# Nanobody interface with D,D-heptose 1,7-bisphosphate phosphatase

This site on bacterial D,D-heptose 1,7-bisphosphate phosphatase mixes exposed hydrophobic side chains with charged, polar loops. A binder has to cover the former while compensating the latter for the water it displaces. Every structure and effect described here is computed, and none has been confirmed by experiment.

Target sequence: MKNKAVFFDRDGTILEMVYNEETEIIDSPSRPNEVRLSPGSIDVLKQLKSLGYLLVLISNQPGIGIKKLTEQNFEKIRRKFNEELEKGGVKLEKEYYCFHHPFAQIEEYRKKCNCRKPGIKFFKDAEEEFNIDLSKSWAIGDGVNDILAGDKAGTKTILIANLLESAYLSIIEDKLKGVKPDFIVKKPKEIISIIRE

Starting nanobody: EVQLVESGGGLVQPGGSLRLSCAASGYNLSKGIRGWYRQAPGKGREFVAAIYSPDRTDYADSVKGRFTISRDNSKNTVYLQMNSLRAEDTAVYYCAAYLGPKFYLEYWGQGTQVTVSS

Modelled complex:
């Protein structure tokens, strides 16, 4: 019997993003003391697990390659993230991280790959490792690449639009090139009502 | 709509120079990663140069010392100054930009042809 999964992006989905004063954008945490779970995320994750879903994280993390984050600080952030989940009684089945970017300064990470979303390598790896039926599974994230990856992998998709302004939504729609999220939500609670039905 | 438009390509003799421009419309590129890739006939795209906020730059080994990437934020434009051109620099040159959180919003220009020939 095949399992069903929910594939989550991390930053902007179950972790709060932070304002970076130097770059003047909202971006991923760069230090462990910036790690804060998004409100309601623990309750959502627990309910999804009780509905029989495996919880799998797939995250694009270009910060090491573009030298905005050291490997050491990435690991401290990862550990803090998992500590916060554990305090809430949540354990993820697997975490997949892609460190590649076409403009990474570190040559090892400068490449086009199959794992950086919208590439679906990690969806396929999880499918094989955990015997997952992708057609009964969900991809959830706050960005274009999450929706494109989930659609290509054959999952249903949910876009979290909690930080999106109307002008930015137009940009997202253009980048999706006719691919539509199956659902769009503003609050994590809405995820449960969608998936339960 | 964000658009990147390259210009400045053309035919040049070995040893000559060209300056490529990449002008952006519809969005301010000053806070993103901007750069150039090139593609010779029958080959994959290869990295040429990038400029990162605030002012770090990076170059492929094959162009170091000959090419210089720069920007003019008042014109929302990135430049590639190409000196001491060689036949192997012949390619279509593409401007690219990555914007937003985790640099996930990807944009590419249509390309401009550079031909280095006697």
């Amino acid at each position: 019997m095949k399992n069903k999964a929910v594939f989550f992006d991390r930053d902007g989905t179950i972790l709060e993003m932070v304002y970076n004063e130097e770059t003047e954008i909202i971006d991923s945490p760069s230090r462990p003391n910036e790690v804060r779970l998004s409100p309601g995320s623990i309750d959502v994750l627990k309910q999804l697990k009780s509905l029989g879903y495996l919880l799998v994280l797939i995250s694009n993390q270009p910060g090491i390659g573009i030298k905005k984050l050291t490997e050491q600080n990435f690991e401290k952030i990862r550990r803090k993230f998992n500590e916060e989940l554990e305090k809430g009684g949540v354990k993820l089945e697997k975490e997949y991280y892609c460190f590649h970017h076409p403009f990474a300064q570190i040559e090892e990470y400068r490449k086009k790959c199959n794992c950086r979303k919208p590439g679906i390598k990690f969806f396929k790896d999880a499918e094989e490792e955990f015997n997952i039926d992708l057609s009964k599974s969900w991809a959830i994230g706050d960005g274009v690449n999450d929706i494109l990856a989930g659609d290509k992998a054959g999952t249903k998709t949910i876009l979290i639009a909690n930080l999106l302004e109307s002008a930015y939504l137009s940009i997202i729609e253009d980048k999706l090139k006719g691919v539509k999220p199956d659902f769009i939500v503003k609050k994590p609670k809405e995820i449960i009502s969608i998936i339960r039905e | 709509e964000v658009q990147l438009v390259e210009s400045g390509g053309g035919l040049v003799q070995p040893g000559g120079s060209l300056r490529l421009s990449c002008a952006a419309s519809g969005y301010n590129l000053s806070k993103g990663i901007r750069g150039w890739y090139r593609q010779a006939p029958g080959k994959g795209r290869e990295f040429v140069a990038a400029i990162y906020s605030p002012d770090r730059t990076d170059y492929a080994d094959s162009v170091k010392g000959r090419f210089t990437i720069s920007r003019d934020n008042s014109k929302n434009t990135v430049y590639l100054q190409m000196n001491s051109l060689r036949a192997e620099d012949t390619a279509v040159y593409y401007c690219a930009a990555y914007l937003g959180p985790k640099f996930y919003l990807e944009y590419w220009g249509q390309g401009t042809q550079v031909t280095v020939s006697s």

Residues are numbered sequentially along each chain, without an antibody numbering scheme. Every replacement is in the binder, and each variant is built on and compared with the current lead, initially the starting nanobody. Both chains begin with a phenylalanine at position 103.

## CDR3 and its surroundings

For the variant combining p.Gly35Met in CDR1 with p.Ala96Phe, p.Tyr98Asn and p.Leu105Tyr in CDR3, we'd expect weaker binding than the current lead's. Binder Ala96 and Tyr98 both lie against target Phe103, whereas their successors make no consistent contact. Met35 only grazes target Gln105, and Tyr105 keeps leucine's contact with target Ile171. The binder repositions, losing the salt bridge from its Lys31 to target Glu24. No single replacement can be blamed.

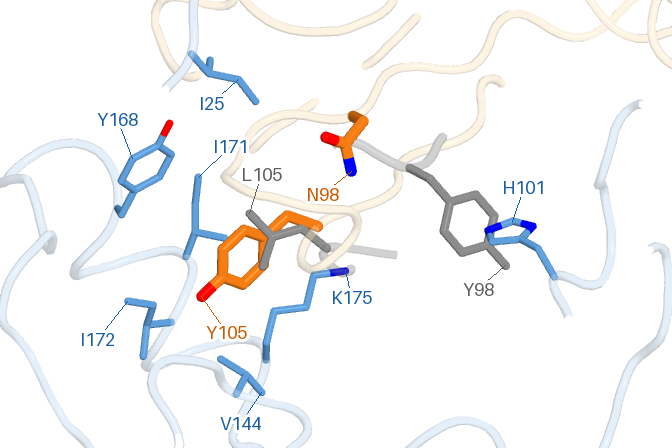
Close-up of p.Leu105Tyr and p.Tyr98Asn near target His101 and Ile171, with old side chains gray, new ones orange and target residues blue. Only one of the repeated predictions is pictured each time, with dashes for its possible hydrogen bonds; the text goes by what most predictions agree on, which may be fewer bonds.

Provided p.Gly100Trp is present in CDR3, the binder's hold is predicted to loosen greatly. The glycine only brushes target Ile25, and with tryptophan no reliable binding arrangement emerges. The loop may need glycine's small size or backbone freedom here.

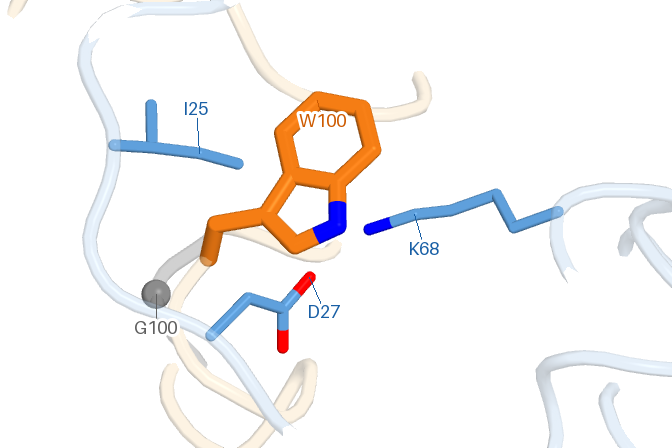
Position of p.Gly100Trp beside target Ile25, Asp27 and Lys68.

The modelled interface after p.Tyr104Trp, also in CDR3, is plausibly about as stable as before. Tyrosine rests against target Gly143, while tryptophan reaches target Val144 and Tyr168 and hydrogen-bonds to the latter. One set of aromatic contacts seems to substitute for another, and the current lead stays unchanged.

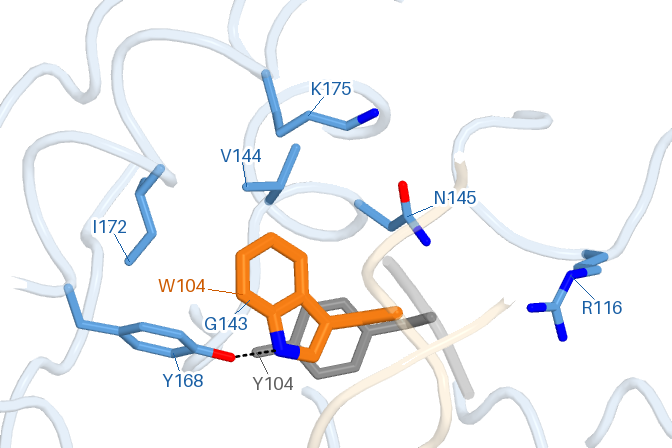
The p.Tyr104Trp replacement with target Gly143, Val144 and Tyr168.

For the variant with p.Asp58Glu in CDR2 and p.Tyr98Ser, p.Pro101Thr and p.Phe103Trp in CDR3, we'd expect much weaker binding. In the current lead, these positions supply a salt bridge to target Arg110, cover for target His101 through Phe103, and contacts with target Met17 and Ile66. The variant cannot be placed with confidence, so the individual effects are unknown.

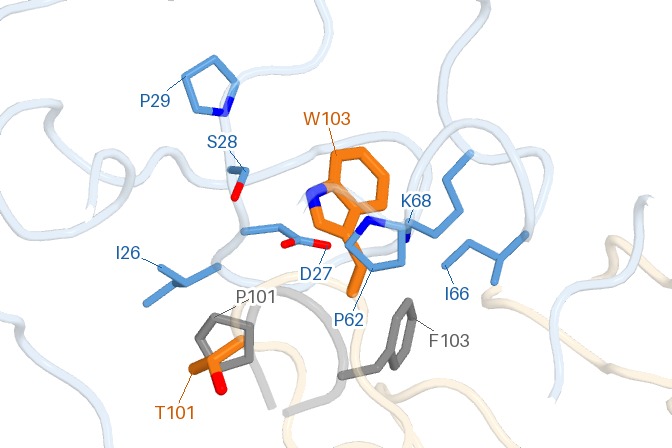
View of p.Phe103Trp and p.Pro101Thr near target Asp27, Pro62 and Ile66.

## The CDR1 and CDR2 side

With p.Ile33Val in CDR1, the binder's hold is expected to loosen. Isoleucine spans target Ile66 and Phe103, but valine, one carbon shorter, reaches only Phe103. That extra carbon probably helps fill the space between the two hydrophobic side chains.

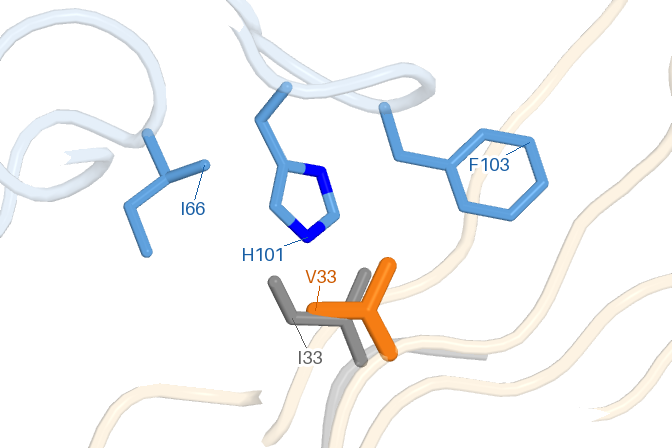
The p.Ile33Val replacement beside target Ile66, His101 and Phe103.

After p.Tyr52Trp in CDR2, together with p.Gly100Val, p.Phe103Tyr and p.Tyr107Asn in CDR3, the predicted interface is far less stable. In the current lead, binder Tyr52 hydrogen-bonds to the backbone of target Phe103 and lies against target Gln105, while binder Tyr107 leans on target Lys175. No dependable complex is obtained. Losing Gly100 again is one possible cause, but it is not isolated here.

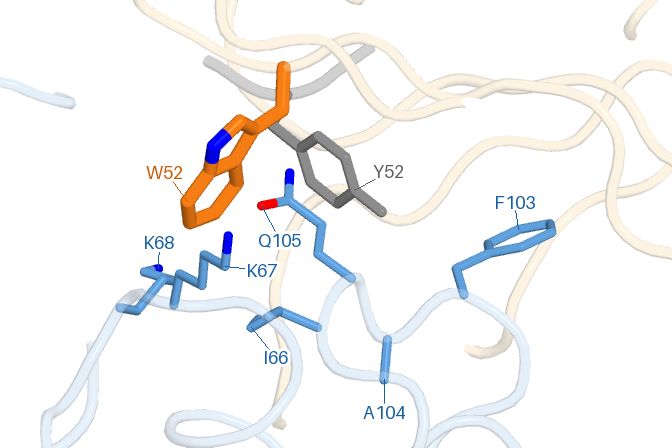
Site of p.Tyr52Trp among target Ile66, Phe103 and Gln105.

For the p.Pro54Leu variant in CDR2, we'd expect stronger binding. Proline hardly reaches target Glu22, whereas leucine settles against it, plausibly along the nonpolar stem of the glutamate. CDR3 also adjusts: binder Pro101 trades target Met17 for Tyr168, and binder Lys102 gains contact with Met17 and a backbone hydrogen bond to target Ile26. The benefit may therefore be partly indirect. This variant becomes the current lead.

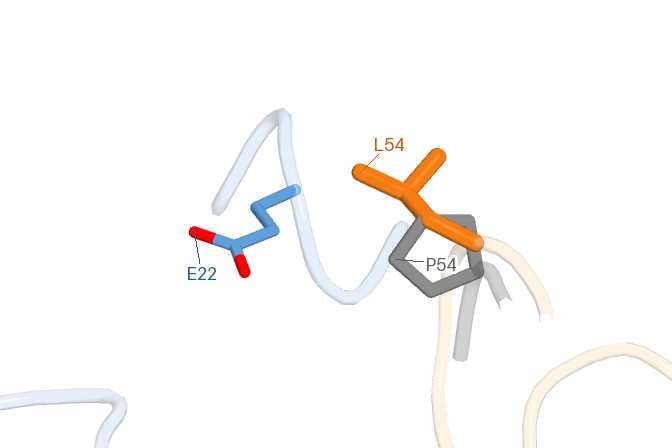
The p.Pro54Leu replacement next to target Glu22.

## CDR3 against the target's loops

Provided p.Tyr98Ala is present, the predicted hold loosens sharply. The tyrosine ring covers target His101, Pro102 and Phe103, and alanine retains only Phe103. Binder framework residues Tyr37 and Phe47 also lose their contact with that phenylalanine, suggesting that Tyr98 helps seat the whole target loop against the nanobody.

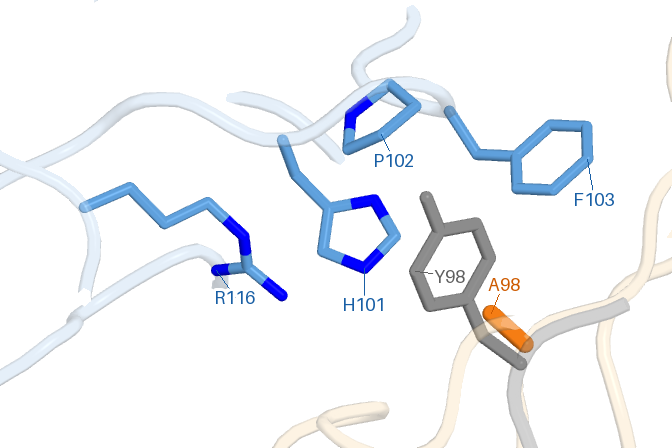
View of p.Tyr98Ala with target His101, Pro102 and Phe103.

The modelled interface after p.Tyr52Val, p.Arg56His, p.Tyr98Ser and p.Phe103Tyr is far less stable. Besides Tyr52 and Tyr98, this removes the binder's CDR2 residue Arg56, which pairs with target Glu22 and hydrogen-bonds to target Gln105. The variant has no trustworthy placement. Losing the ring at position 98 could be enough, although the other replacements may contribute.

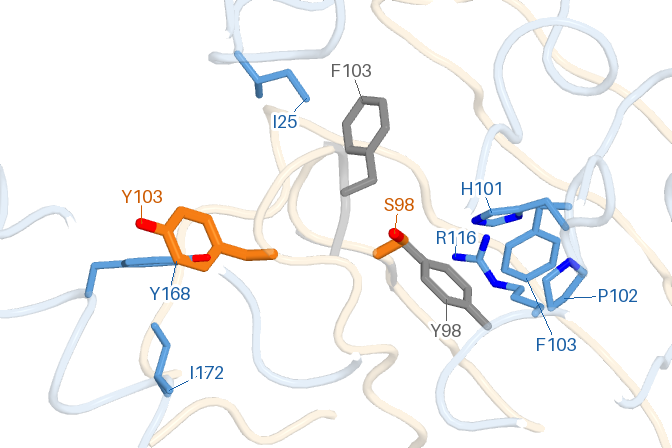
The p.Phe103Tyr and p.Tyr98Ser replacements, laid onto the earlier design's pose, near target Ile25, His101 and Phe103.

For the p.Tyr104Asp variant, we'd expect stronger binding. In the current lead, the tyrosine hydrogen-bonds to target Asp9 and touches Gly143. Aspartate instead forms a salt bridge with target Arg116 and a hydrogen bond to target Asn60, while its backbone bonds to target Asn145. A compact carboxylate appears to suit these polar partners better than either aromatic ring. Although binder Lys102 loses its contacts with target Asp11 and Met17, Asp104 joins Leu54 in the current lead.

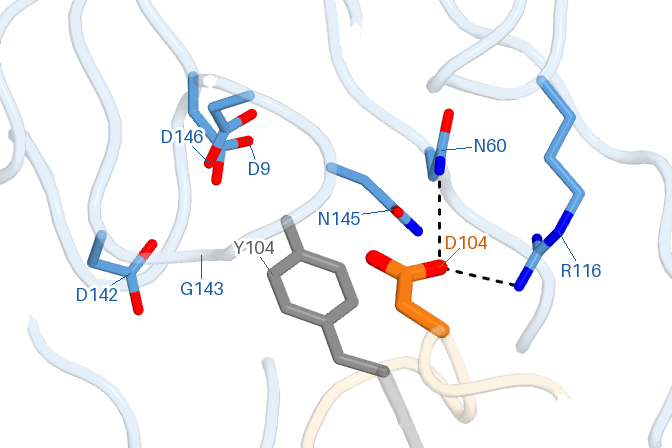
The p.Tyr104Asp replacement among target Asp9, Asn60, Arg116 and Asn145.

With p.Tyr98Gln, the binder's hold is predicted to loosen greatly. Glutamine leaves the target's His101 to Phe103 stretch and only skims target Ile25 and Ile66. The binder moves, separating its Ile33 from target Ile66 and Phe103 and breaking the hydrogen bond from its Tyr37 to the backbone of target Pro102. A long polar side chain seems no substitute for a broad ring.

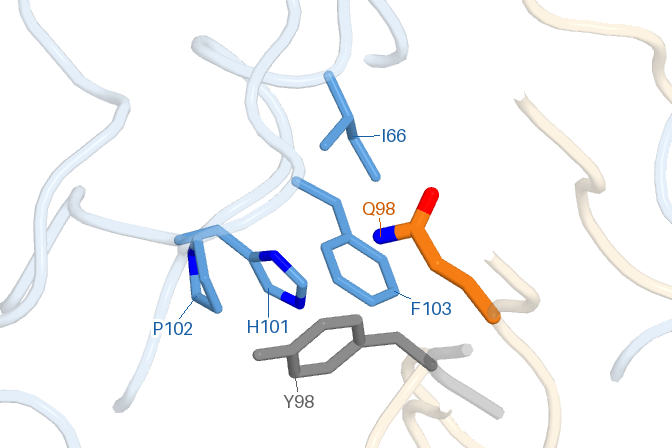
Position of p.Tyr98Gln relative to target Ile66, His101, Pro102 and Phe103.

The computed interface after p.Asp104Thr is plausibly less stable. Threonine gives up the bonds to target Asn60 and Arg116 and keeps only a faint contact with Asn145. Binder Lys102 gains a salt bridge to target Asp142, which apparently does not compensate. Being small and polar seems insufficient at position 104.

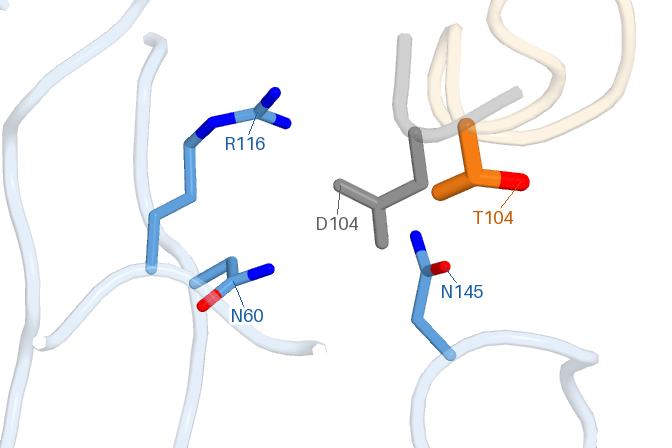
The p.Asp104Thr replacement with target Asn60, Arg116 and Asn145.

For the variant carrying p.Gly35Asn, p.Tyr98Leu, p.Gly100Tyr and p.Asp104Glu, we'd expect much weaker binding. Asn35, like glycine, scarcely meets target Phe103, and Leu98 reaches target Ile66 and Phe103 but drops His101 and Pro102. Tyr100 adds contacts with target Ile25, Asp27 and Lys68, so a large residue can fit there, though in a displaced complex. Glu104 keeps the negative charge but misses target Asn60 and Arg116 and approaches target Asp146, where repulsion is likely. These effects cannot be separated.

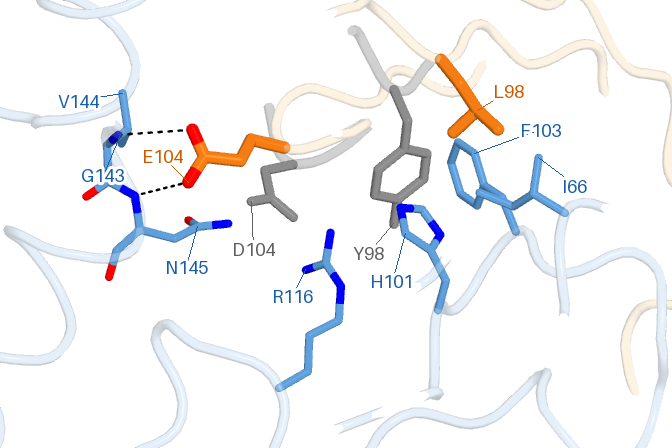
View of p.Asp104Glu and p.Tyr98Leu near target Phe103, Arg116 and Asn145.

## Across the CDRs

Provided p.Arg34Lys in CDR1, p.Tyr52Glu and p.Ser53Asp in CDR2, and p.Glu106Trp in CDR3 are all present, the predicted hold loosens sharply. In the current lead, binder Arg34 has little target contact, Ser53 touches target Thr23, and the Glu106 backbone bonds to target Lys175. No convincing complex forms in the model. Losing Tyr52 and adding acids near target Glu22 and Glu24 are possible, unproven causes.

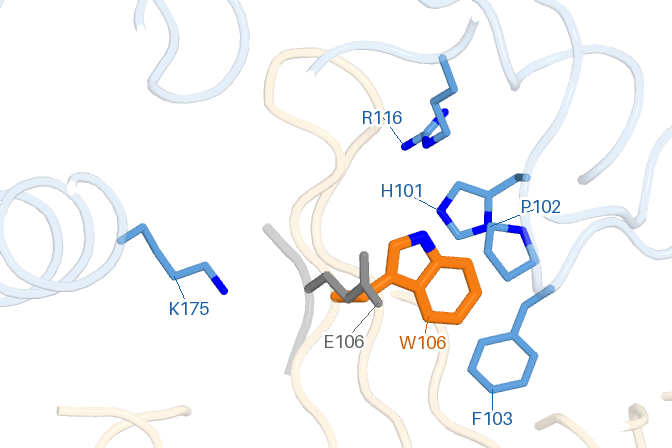
The p.Glu106Trp replacement, laid onto the earlier design's pose, with target His101, Arg116 and Lys175.

After p.Asp58Pro in CDR2 with p.Leu99Ile, p.Lys102Asn and p.Phe103Tyr in CDR3, the modelled interface is plausibly more stable. Pro58 keeps the contact with target Gln105 but forfeits the Arg110 salt bridge, and Ile99, like leucine, only grazes target Ile171. Asn102 exchanges lysine's salt bridge to target Asp9 for hydrogen bonds to target Asp11, Ser28 and the Asn60 backbone. Its short amide may suit that polar cluster.

Binder Tyr103 preserves most of phenylalanine's contacts, including target Ile25, Ile66 and His101, so its presence in earlier weaker variants did not rule it out. Binder Tyr52 also gains contact with target Ile66 and a hydrogen bond to the Gln105 backbone. All four replacements enter the current lead, and the credit belongs to the set.

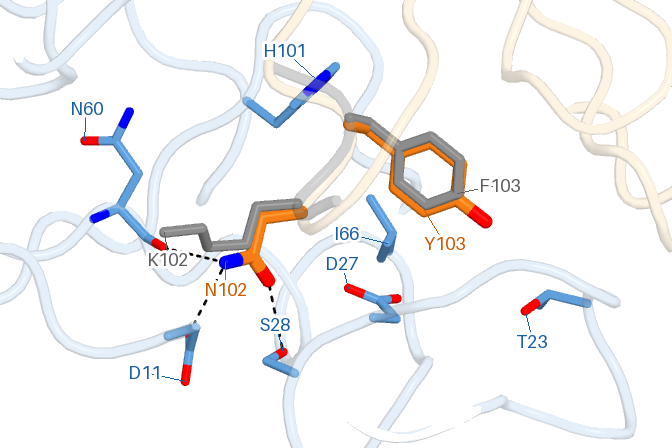
View of p.Lys102Asn and p.Phe103Tyr with target Asp11, Ser28, Asn60 and Ile66.

For the p.Ala50Phe variant in CDR2, we'd expect much weaker binding. Alanine already touches target Phe103, and the new ring extends to target Ala104. However, binder Phe47 loses target Phe103, binder Ile33 loses target Ile66, and binder Tyr52 loses its bond to the Gln105 backbone. The added bulk probably pushes the target away from these neighbours.

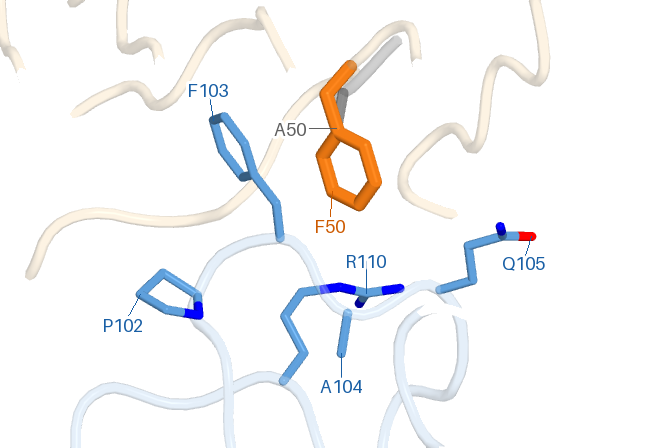
The p.Ala50Phe replacement beside target Phe103, Ala104 and Gln105.

## What the target wants from a binder

The best design carries p.Pro54Leu, p.Asp58Pro, p.Leu99Ile, p.Lys102Asn, p.Phe103Tyr and p.Tyr104Asp. Its interface is modelled with confidence, and it is predicted to bind far better than the starting nanobody.

Final sequence: EVQLVESGGGLVQPGGSLRLSCAASGYNLSKGIRGWYRQAPGKGREFVAAIYSLDRTPYADSVKGRFTISRDNSKNTVYLQMNSLRAEDTAVYYCAAYIGPNYDLEYWGQGTQVTVSS

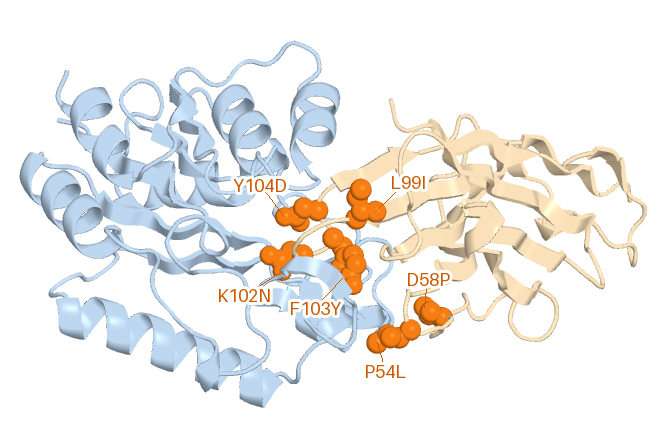
The whole final complex, with the target pale blue, the binder pale orange and side chains that differ from the start as orange spheres.

The predictions favor a close-fitting hydrophobic cradle for target Phe103, formed by binder Ile33, Tyr37, Phe47, Ala50, Ala96 and Tyr98. Position 98 does best with its aromatic ring, position 33 with isoleucine's reach and position 50 with a small side chain. At the edge, leucine is favored at binder position 54 against target Glu22. Binder Tyr52 and Arg56 supply hydrogen bonds around target Gln105, although neither is tested alone.

In the polar region, the predictions favor aspartate at binder position 104. It retains its bonds to target Asn60 and Asn145 in the final model, where the Arg116 salt bridge is no longer evident. Hydrogen-bonding Asn102 and aromatic Tyr103 fit beside it in the binder, with support only as part of a combination.

The predictions argue against removing the ring at binder position 98, shortening 33, crowding 50, putting threonine at 104 or replacing Gly100 with a bulky residue. They also disfavor new contacts that come at the expense of the cradle around target Phe103.